# Mutating an antibody Fv against a heavy-metal-associated domain

The target is a heavy-metal-associated domain-containing protein from *Nafulsella turpanensis*.

Target sequence: MEQNVKTRKFKTDINCDSCVRNVMPYLNSVSSVTSWNVDTTDKGKILTVHGTFKDEEVEQAVKDAGFIIRG

Starting Fv, numbered sequentially along the heavy (H:) and light (L:) chains: VH: QVQLQESGPGLVKPSETLSLTCAVSGYSISSFQLLGWIRQPPGKGLEWIGSIYQQRITFYNPSLKSRVTISVDTSKNQFSLKLSSVTAADTAVYYCAGQTLSGKRFDNWGQGTLVTVSS VL: QSVLTQPPSVSAAPGQKVTISCSGSSSNIGKFPASWYQQLPGTAPKLLIYDNNKRPSGIPDRFSGSKSGTSATLGITGLQTGDEADYYCGTLDDNSDYVFGGGTKLEIK

The two are predicted to dock like this:
Amino acid sequence: MEQNVKTRKFKTDINCDSCVRNVMPYLNSVSSVTSWNVDTTDKGKILTVHGTFKDEEVEQAVKDAGFIIRG
Amino acid sequence: QVQLQESGPGLVKPSETLSLTCAVSGYSISSFQLLGWIRQPPGKGLEWIGSIYQQRITFYNPSLKSRVTISVDTSKNQFSLKLSSVTAADTAVYYCAGQTLSGKRFDNWGQGTLVTVSS
Amino acid sequence: QSVLTQPPSVSAAPGQKVTISCSGSSSNIGKFPASWYQQLPGTAPKLLIYDNNKRPSGIPDRFSGSKSGTSATLGITGLQTGDEADYYCGTLDDNSDYVFGGGTKLEIK
Repeated sequence: MEQNVKTRKFKTDINCDSCVRNVMPYLNSVSSVTSWNVDTTDKGKILTVHGTFKDEEVEQAVKDAGFIIRG
Repeated sequence: QVQLQESGPGLVKPSETLSLTCAVSGYSISSFQLLGWIRQPPGKGLEWIGSIYQQRITFYNPSLKSRVTISVDTSKNQFSLKLSSVTAADTAVYYCAGQTLSGKRFDNWGQGTLVTVSS
Repeated sequence: QSVLTQPPSVSAAPGQKVTISCSGSSSNIGKFPASWYQQLPGTAPKLLIYDNNKRPSGIPDRFSGSKSGTSATLGITGLQTGDEADYYCGTLDDNSDYVFGGGTKLEIK
């Protein structure tokens, strides 16, 4: 069964370098995520995620870090 | 094939700054989720020095934090360690390392380079 | 003195099995996935286990990992003389710092 690599954009309240520092342990613990980034200068507050993840894995990691996320 | 290679002086005098560079080949340094430095004093265990995420967000071992700077030069595909005010206790093998995938820290390591701090 | 506590050494005969423990706390192993590293004599560490129990490509299935509460365990079965190495556990903590265990020397008799 071929795994589907995808890129998803999530709306979050992650909006600063301190926020990225706090979410990093949680997102970096999701082994199905290849990479992620947040542009903290962007008013849209978009978390971009690459990998073979299920959306729920990313959403749960962000929530566990104490941030709001919309699918 | 992804390769990391440390370079820098093998001998540093006390009170000076230890400065090392890690060259990355076979892979864009911008594609690493996270880059880090780890050291190992002779005959002892591994000690994490610090990491850098997306070329700017740094994480430093609290015991070293006042003396450590990690930076990235994407144009040279390299990243660096500076450790100021060194003493004999900073004598160690220094490894650069990277995490290419979330959850797989650290999945890539350099060969290591011995740095001796001696007067 | 390590935040993650490992036995200093373990030993066993070829063909047998061994476990190596890594004892942490609720702020590290209890919250974040554990990794294990193998360091053969004179070489750099190599990732052996990640995400508590997953193996990178190329790592044989006689290496296994598990986590219970605030402890992680590395299991090695079918011991071979080439397994003689130092083994380190590692994980994140609540402050986004990375921590290694003190290391365990595996001796094959």

All structures and binding outcomes here are computed predictions, with no measured affinities behind them.

## Design 1: H:F59Y

H:F59Y, in CDR-H2, is predicted to bind better than the starting Fv. H:Phe59 lies against the target's helical Arg21 and Met24. Tyrosine keeps both contacts and adds a hydrogen bond to the Arg21 backbone, a plausible source of the gain, although H:Ile57 loses touch with target Asp17. This becomes the working design.

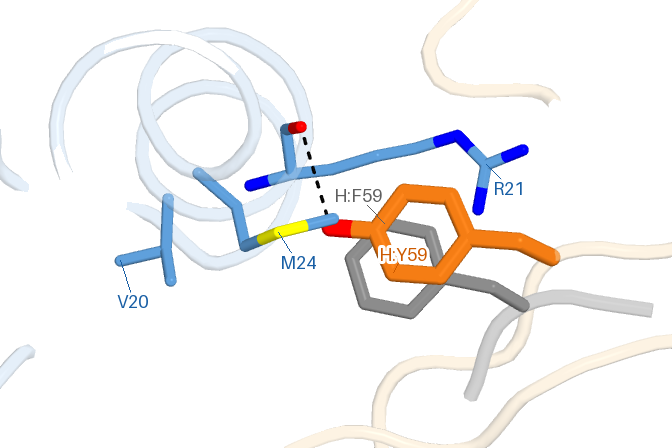
H:F59Y beside target Val20, Arg21 and Met24, with the old side chain gray, the new one orange and target residues blue. These views use one predicted model apiece and draw its polar contacts as dashes; the text follows the consensus of the predictions, so the two can differ.

## Design 2: H:Q99E

H:Q99E, in CDR-H3, leaves predicted binding about the same. Glutamate turns a marginal contact with target Asn28 into a hydrogen bond. Contacts shift elsewhere, with H:Leu34 leaving target Met24 and H:Leu101 leaving target Thr34, so gains and losses may cancel. The working design keeps glutamine.

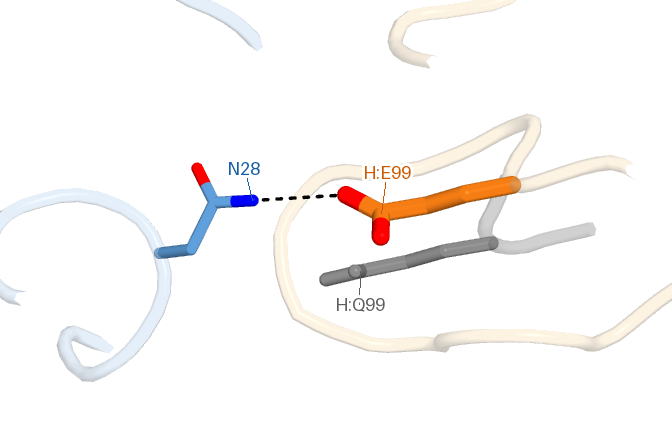
H:Q99E beside target Asn28.

## Design 3: H:Q33Y

In CDR-H1, H:Q33Y is predicted to destabilize the complex. H:Gln33 rests on Ser35 in a target strand, whereas tyrosine contacts Trp36 and hydrogen-bonds to it. That bond evidently does not ensure a gain, perhaps because the hydroxyl is awkward to accommodate. The mutation is dropped.

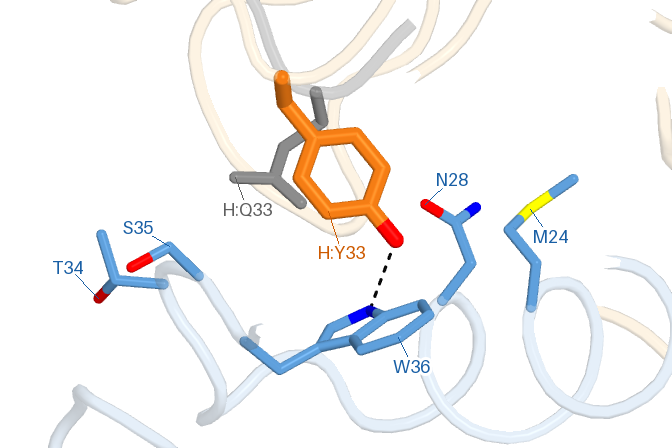
H:Q33Y with target Met24, Asn28, Thr34, Ser35 and Trp36.

## Design 4: H:T58Y

The CDR-H2 mutation H:T58Y is predicted to bind worse. Both residues hydrogen-bond to target Arg21 through their own backbone, so the ring adds no contact. H:Ile57 trades target Val20 for Asp17, and H:Tyr53 loses its bond to the target Trp36 backbone, suggesting a disturbed loop. Threonine stays.

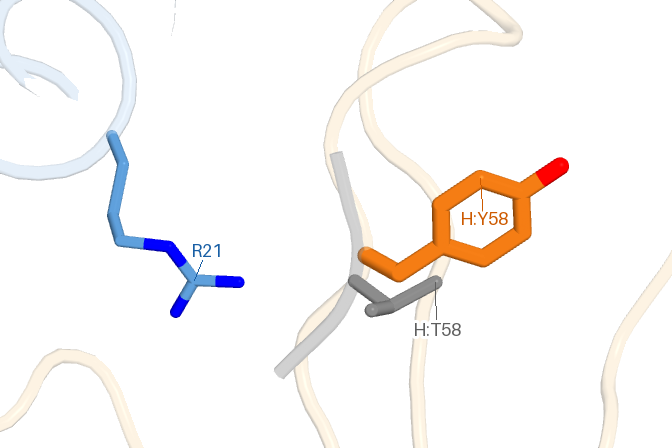
H:T58Y beside target Arg21.

## Design 5: H:L34Y

Predicted binding is worse with H:L34Y in CDR-H1. Leucine and tyrosine both meet target Met24, but in the mutant H:Ser102 loses contact with target Asn28. The larger, more polar ring may fit less comfortably against methionine. Leucine is retained.

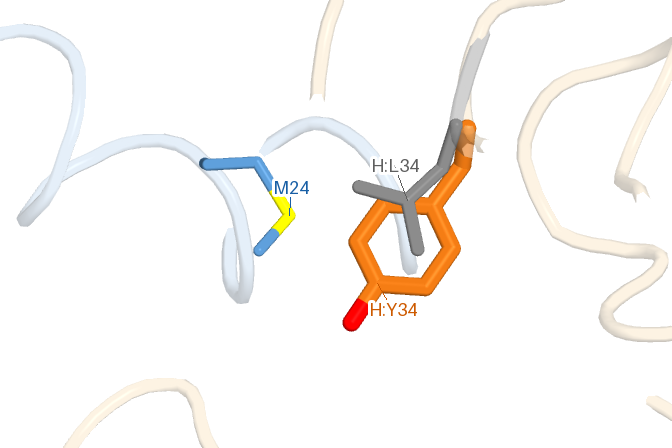
H:L34Y beside target Met24.

## Design 6: H:I57V

H:I57V, in CDR-H2, is predicted to destabilize the complex. Isoleucine spans target Val20 and Arg21, while valine, one carbon smaller, reaches only Arg21. Losing the hydrophobic contact with Val20 is the likely cost, and the working design keeps isoleucine.

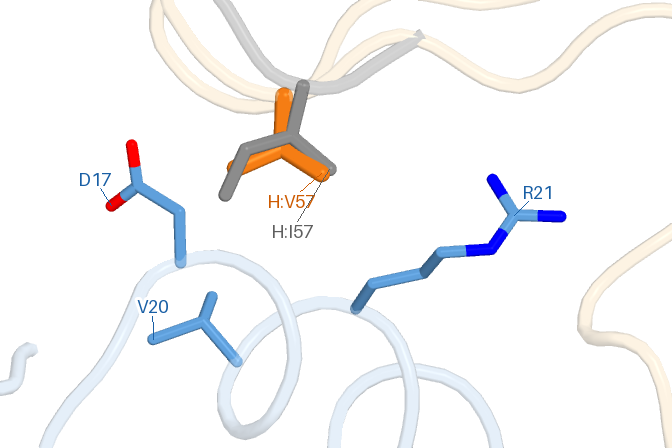
H:I57V with target Asp17, Val20 and Arg21.

## Design 7: H:R56T

With H:R56T in CDR-H2, the Fv is predicted to bind worse. Arginine forms a salt bridge with target Asp17, whereas the short, neutral threonine makes no lasting contact with the target. Reach and positive charge probably both matter, and arginine stays.

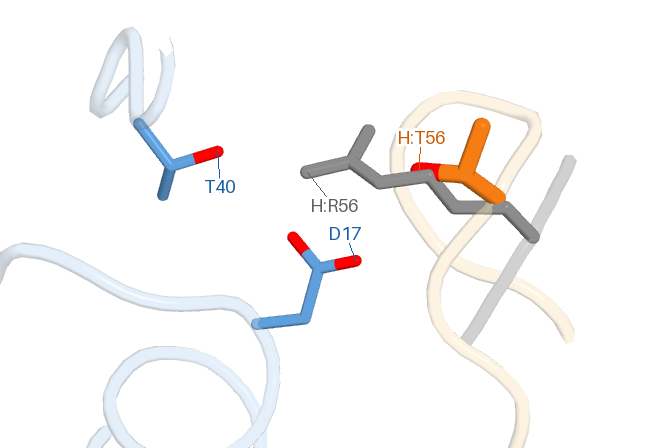
H:R56T with target Asp17 and Thr40.

## Design 8: H:T58I

H:T58I is predicted to destabilize the complex. The backbone hydrogen bond to target Arg21 survives, and neighboring residues even gain contacts, so the interface does not explain the result. Since tyrosine also fares worse here, the loop may prefer a small polar side chain. The mutation is set aside.

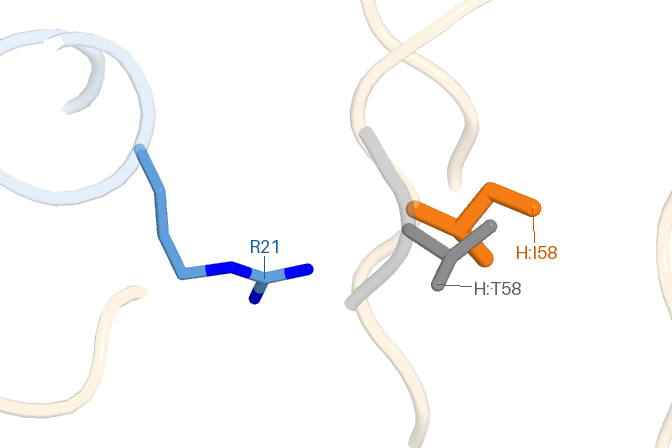
H:T58I beside target Arg21.

## Design 9: H:Q33F

H:Q33F is predicted to stabilize the complex. Phenylalanine keeps glutamine's contact with target Ser35 and extends to Met24, Asn28 and Trp36, bridging helix and strand. H:Ser102 gains hydrogen bonds with target Asn28 and Thr34, while H:Tyr59 loses its bond to the target Arg21 backbone.

Comparison with Design 3 suggests that this partly hydrophobic site suits a ring without a hydroxyl. The working design is now H:Q33F/H:F59Y.

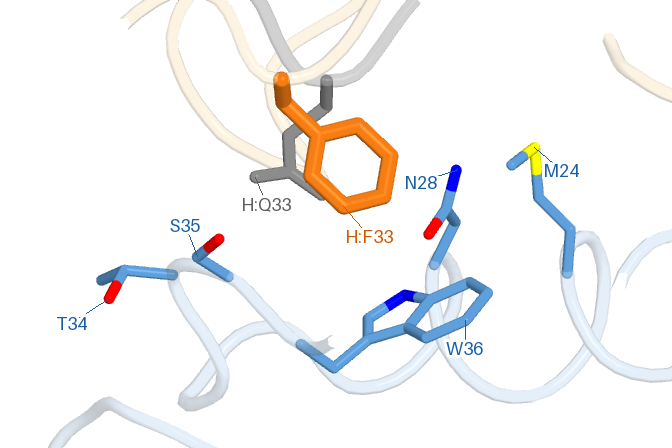
H:Q33F with target Met24, Asn28, Thr34, Ser35 and Trp36.

## Design 10: H:L101I

In CDR-H3, H:L101I makes little difference to predicted binding. Either isomer sits against target Thr34, suggesting that the position of the branch matters little. H:Phe33 loses contact with target Asn28, and H:Ser102 loses a bond to the target Thr34 backbone, without evident cost. Leucine remains.

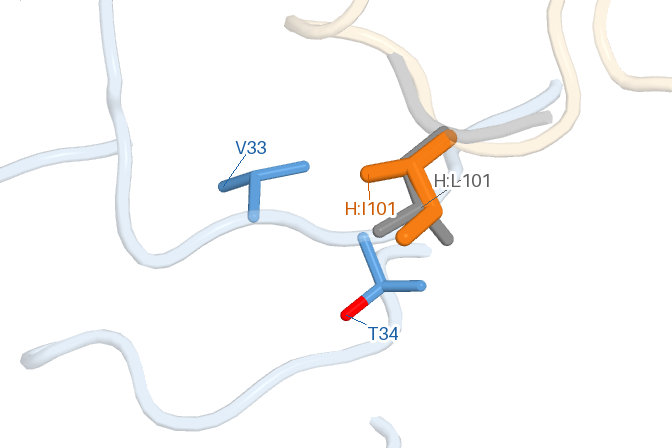
H:L101I with target Val33 and Thr34.

## Design 11: L:K31A

The CDR-L1 mutation L:K31A is predicted to bind worse. Lysine only grazes target Tyr26, and alanine only grazes target Ser29, so direct contacts offer little explanation. Lysine may contribute through longer-range electrostatics or loop shape, and it is kept.

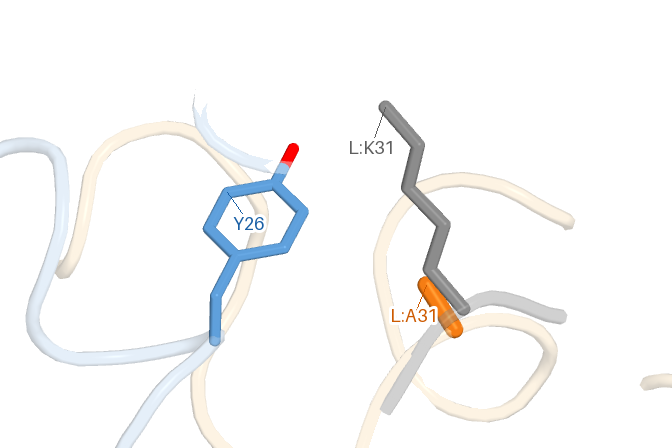
L:K31A beside target Tyr26.

## Design 12: L:D51H

L:D51H, in CDR-L2, is predicted to bind better. In the working design, aspartate sits at the edge of contact with target Ser29 and Ser31, whereas histidine rests against both. Its larger polar ring probably fills the space where the target helix gives way to a loop, and removing a negative charge may also help. The working design becomes H:Q33F/H:F59Y/L:D51H.

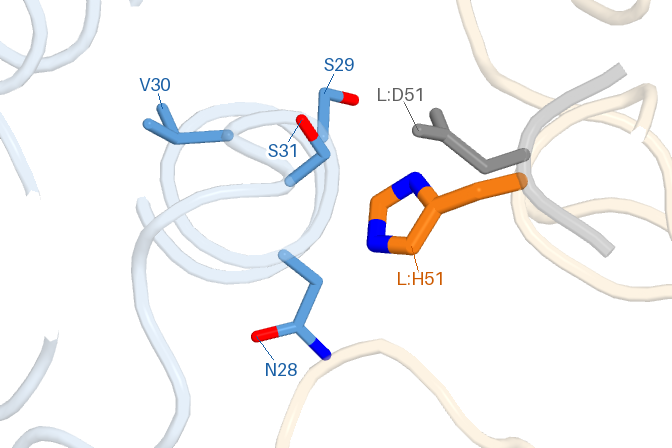
L:D51H with target Asn28, Ser29, Val30 and Ser31.

## Design 13: L:P33V

Predicted binding is essentially unchanged by L:P33V in CDR-L1. Valine keeps proline's contact with target Ser29 and adds a backbone hydrogen bond to it. L:His51 gains a bond to the target Asn28 backbone but leaves Ser29, and H:Phe33 leaves target Ser35. These changes may offset each other, and proline stays.

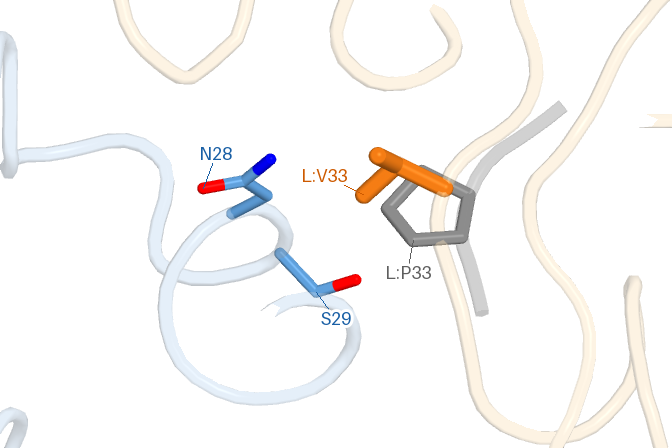
L:P33V with target Asn28 and Ser29.

## Design 14: H:G103D

H:G103D, in CDR-H3, is predicted to bind about as well as the working design. Glycine skims target Asn28, and aspartate skims Asn28 and Ser31 without finding a firm partner. H:Leu101 loses contact with target Thr34. The added charge seems tolerated but unproductive, and it is not carried forward.

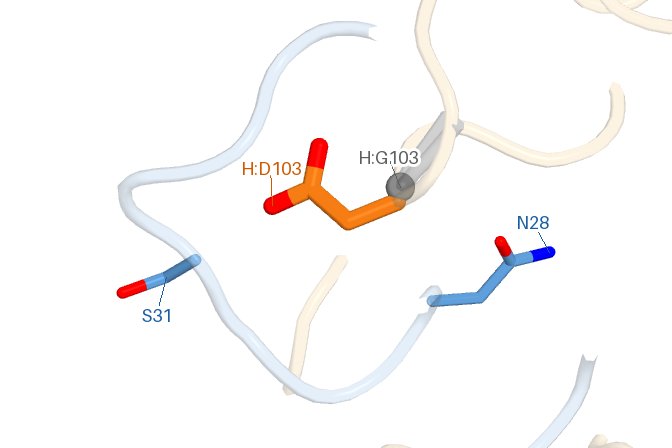
H:G103D with target Asn28 and Ser31.

## Design 15: L:F32W

In CDR-L1, L:F32W is predicted to destabilize the complex. Both rings lie against the target's helical Pro25 and Tyr26, so the extra bulk reaches no new partner. L:His51 gains a bond to the target Asn28 backbone while H:Phe33 leaves target Ser35, suggesting that the indole shifts the fit. Phenylalanine is retained.

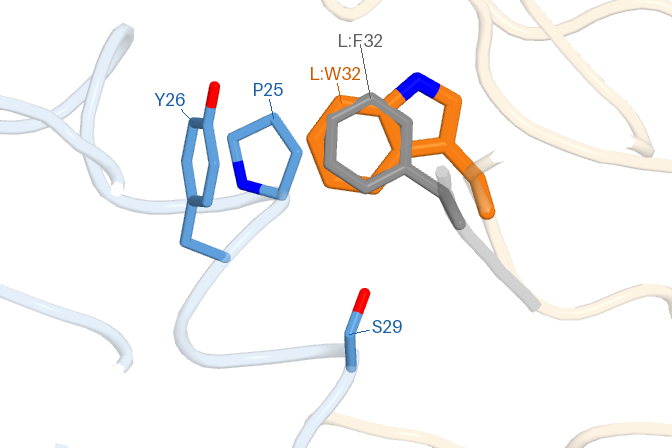
L:F32W with target Pro25, Tyr26 and Ser29.

## Design 16: L:F32K

L:F32K is predicted to bind far worse. The mutant cannot be placed reliably on the target, so its contacts are unknown. A flexible, charged chain is probably a poor substitute for a flat nonpolar ring against target Pro25 and Tyr26. The mutation is discarded.

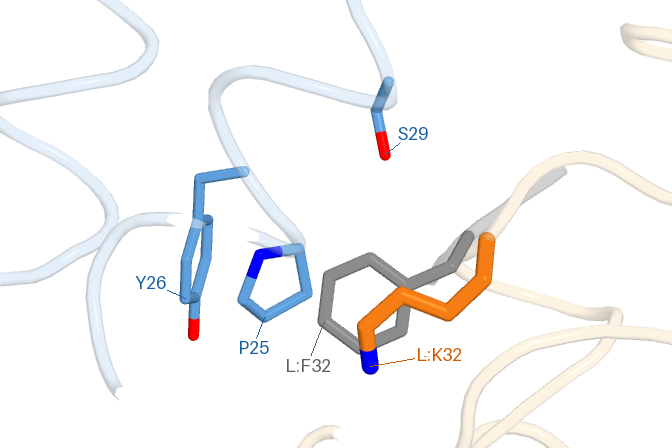
L:F32K with target Pro25, Tyr26 and Ser29.

## Design 17: L:F32Y

The Fv carrying L:F32Y is predicted to bind worse. Tyrosine keeps the contact with target Pro25 but exchanges Tyr26 for Ser29. Taken with tryptophan and lysine, this suggests a site closely matched to phenylalanine's size and nonpolar character. The working design is unchanged.

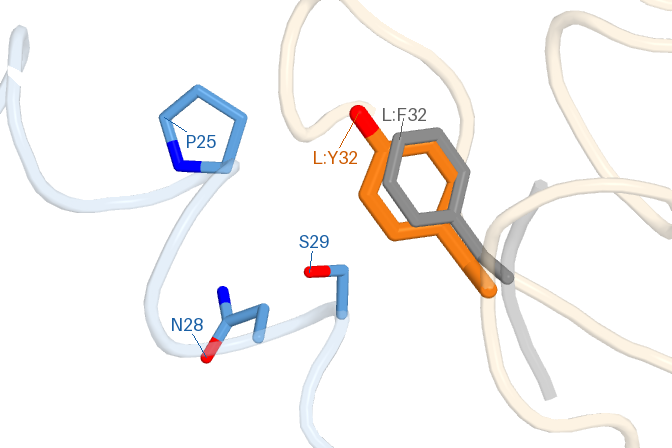
L:F32Y with target Pro25, Asn28 and Ser29, the old binder superimposed on the new pose.

## The final design

The best design overall is Design 12, H:Q33F/H:F59Y/L:D51H. It is predicted to bind far better than the starting Fv, and its interface is modelled with confidence.

Final sequence: VH: QVQLQESGPGLVKPSETLSLTCAVSGYSISSFFLLGWIRQPPGKGLEWIGSIYQQRITYYNPSLKSRVTISVDTSKNQFSLKLSSVTAADTAVYYCAGQTLSGKRFDNWGQGTLVTVSS VL: QSVLTQPPSVSAAPGQKVTISCSGSSSNIGKFPASWYQQLPGTAPKLLIYHNNKRPSGIPDRFSGSKSGTSATLGITGLQTGDEADYYCGTLDDNSDYVFGGGTKLEIK

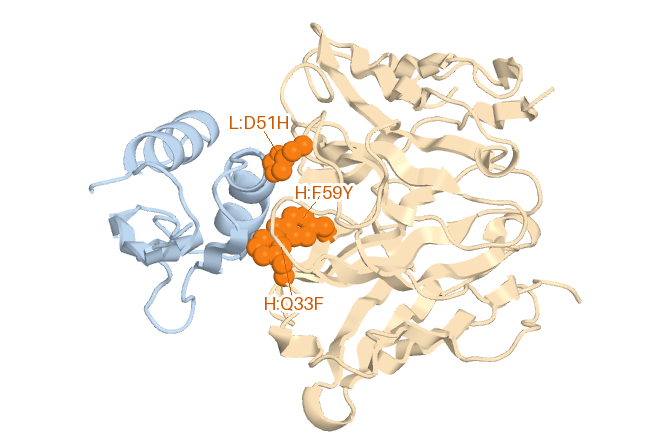
The whole final complex, with the target pale blue, the binder pale orange and side chains that differ from the start as orange spheres.

## What the target wants from a binder

The predictions favor well-fitted rings along the target's helical face. H:Phe33 joins target Met24 and Asn28 to Ser35 and Trp36 in the strand, H:Tyr59 covers Arg21 and Met24, and L:Phe32 covers Pro25 and Tyr26. L:His51 suits the polar edge at target Ser29 and Ser31.

Around these rings, the predictions favor a long positive side chain at H:56 for target Asp17, isoleucine at H:57 to reach target Val20, leucine at H:34 against target Met24, threonine at H:58 and lysine at L:31. H:Tyr53, H:Ser102, L:Leu92 and L:Ser96 also support the modelled interface but are untested by mutation.

The changes to avoid are shortening H:56, H:57 or L:31, enlarging H:34 or H:58, and replacing L:Phe32 with a bulkier or more polar residue. A hydroxyl is favored on the ring at H:59 but disfavored at H:33 and L:32, and an extra hydrogen bond alone does not reliably improve predicted binding.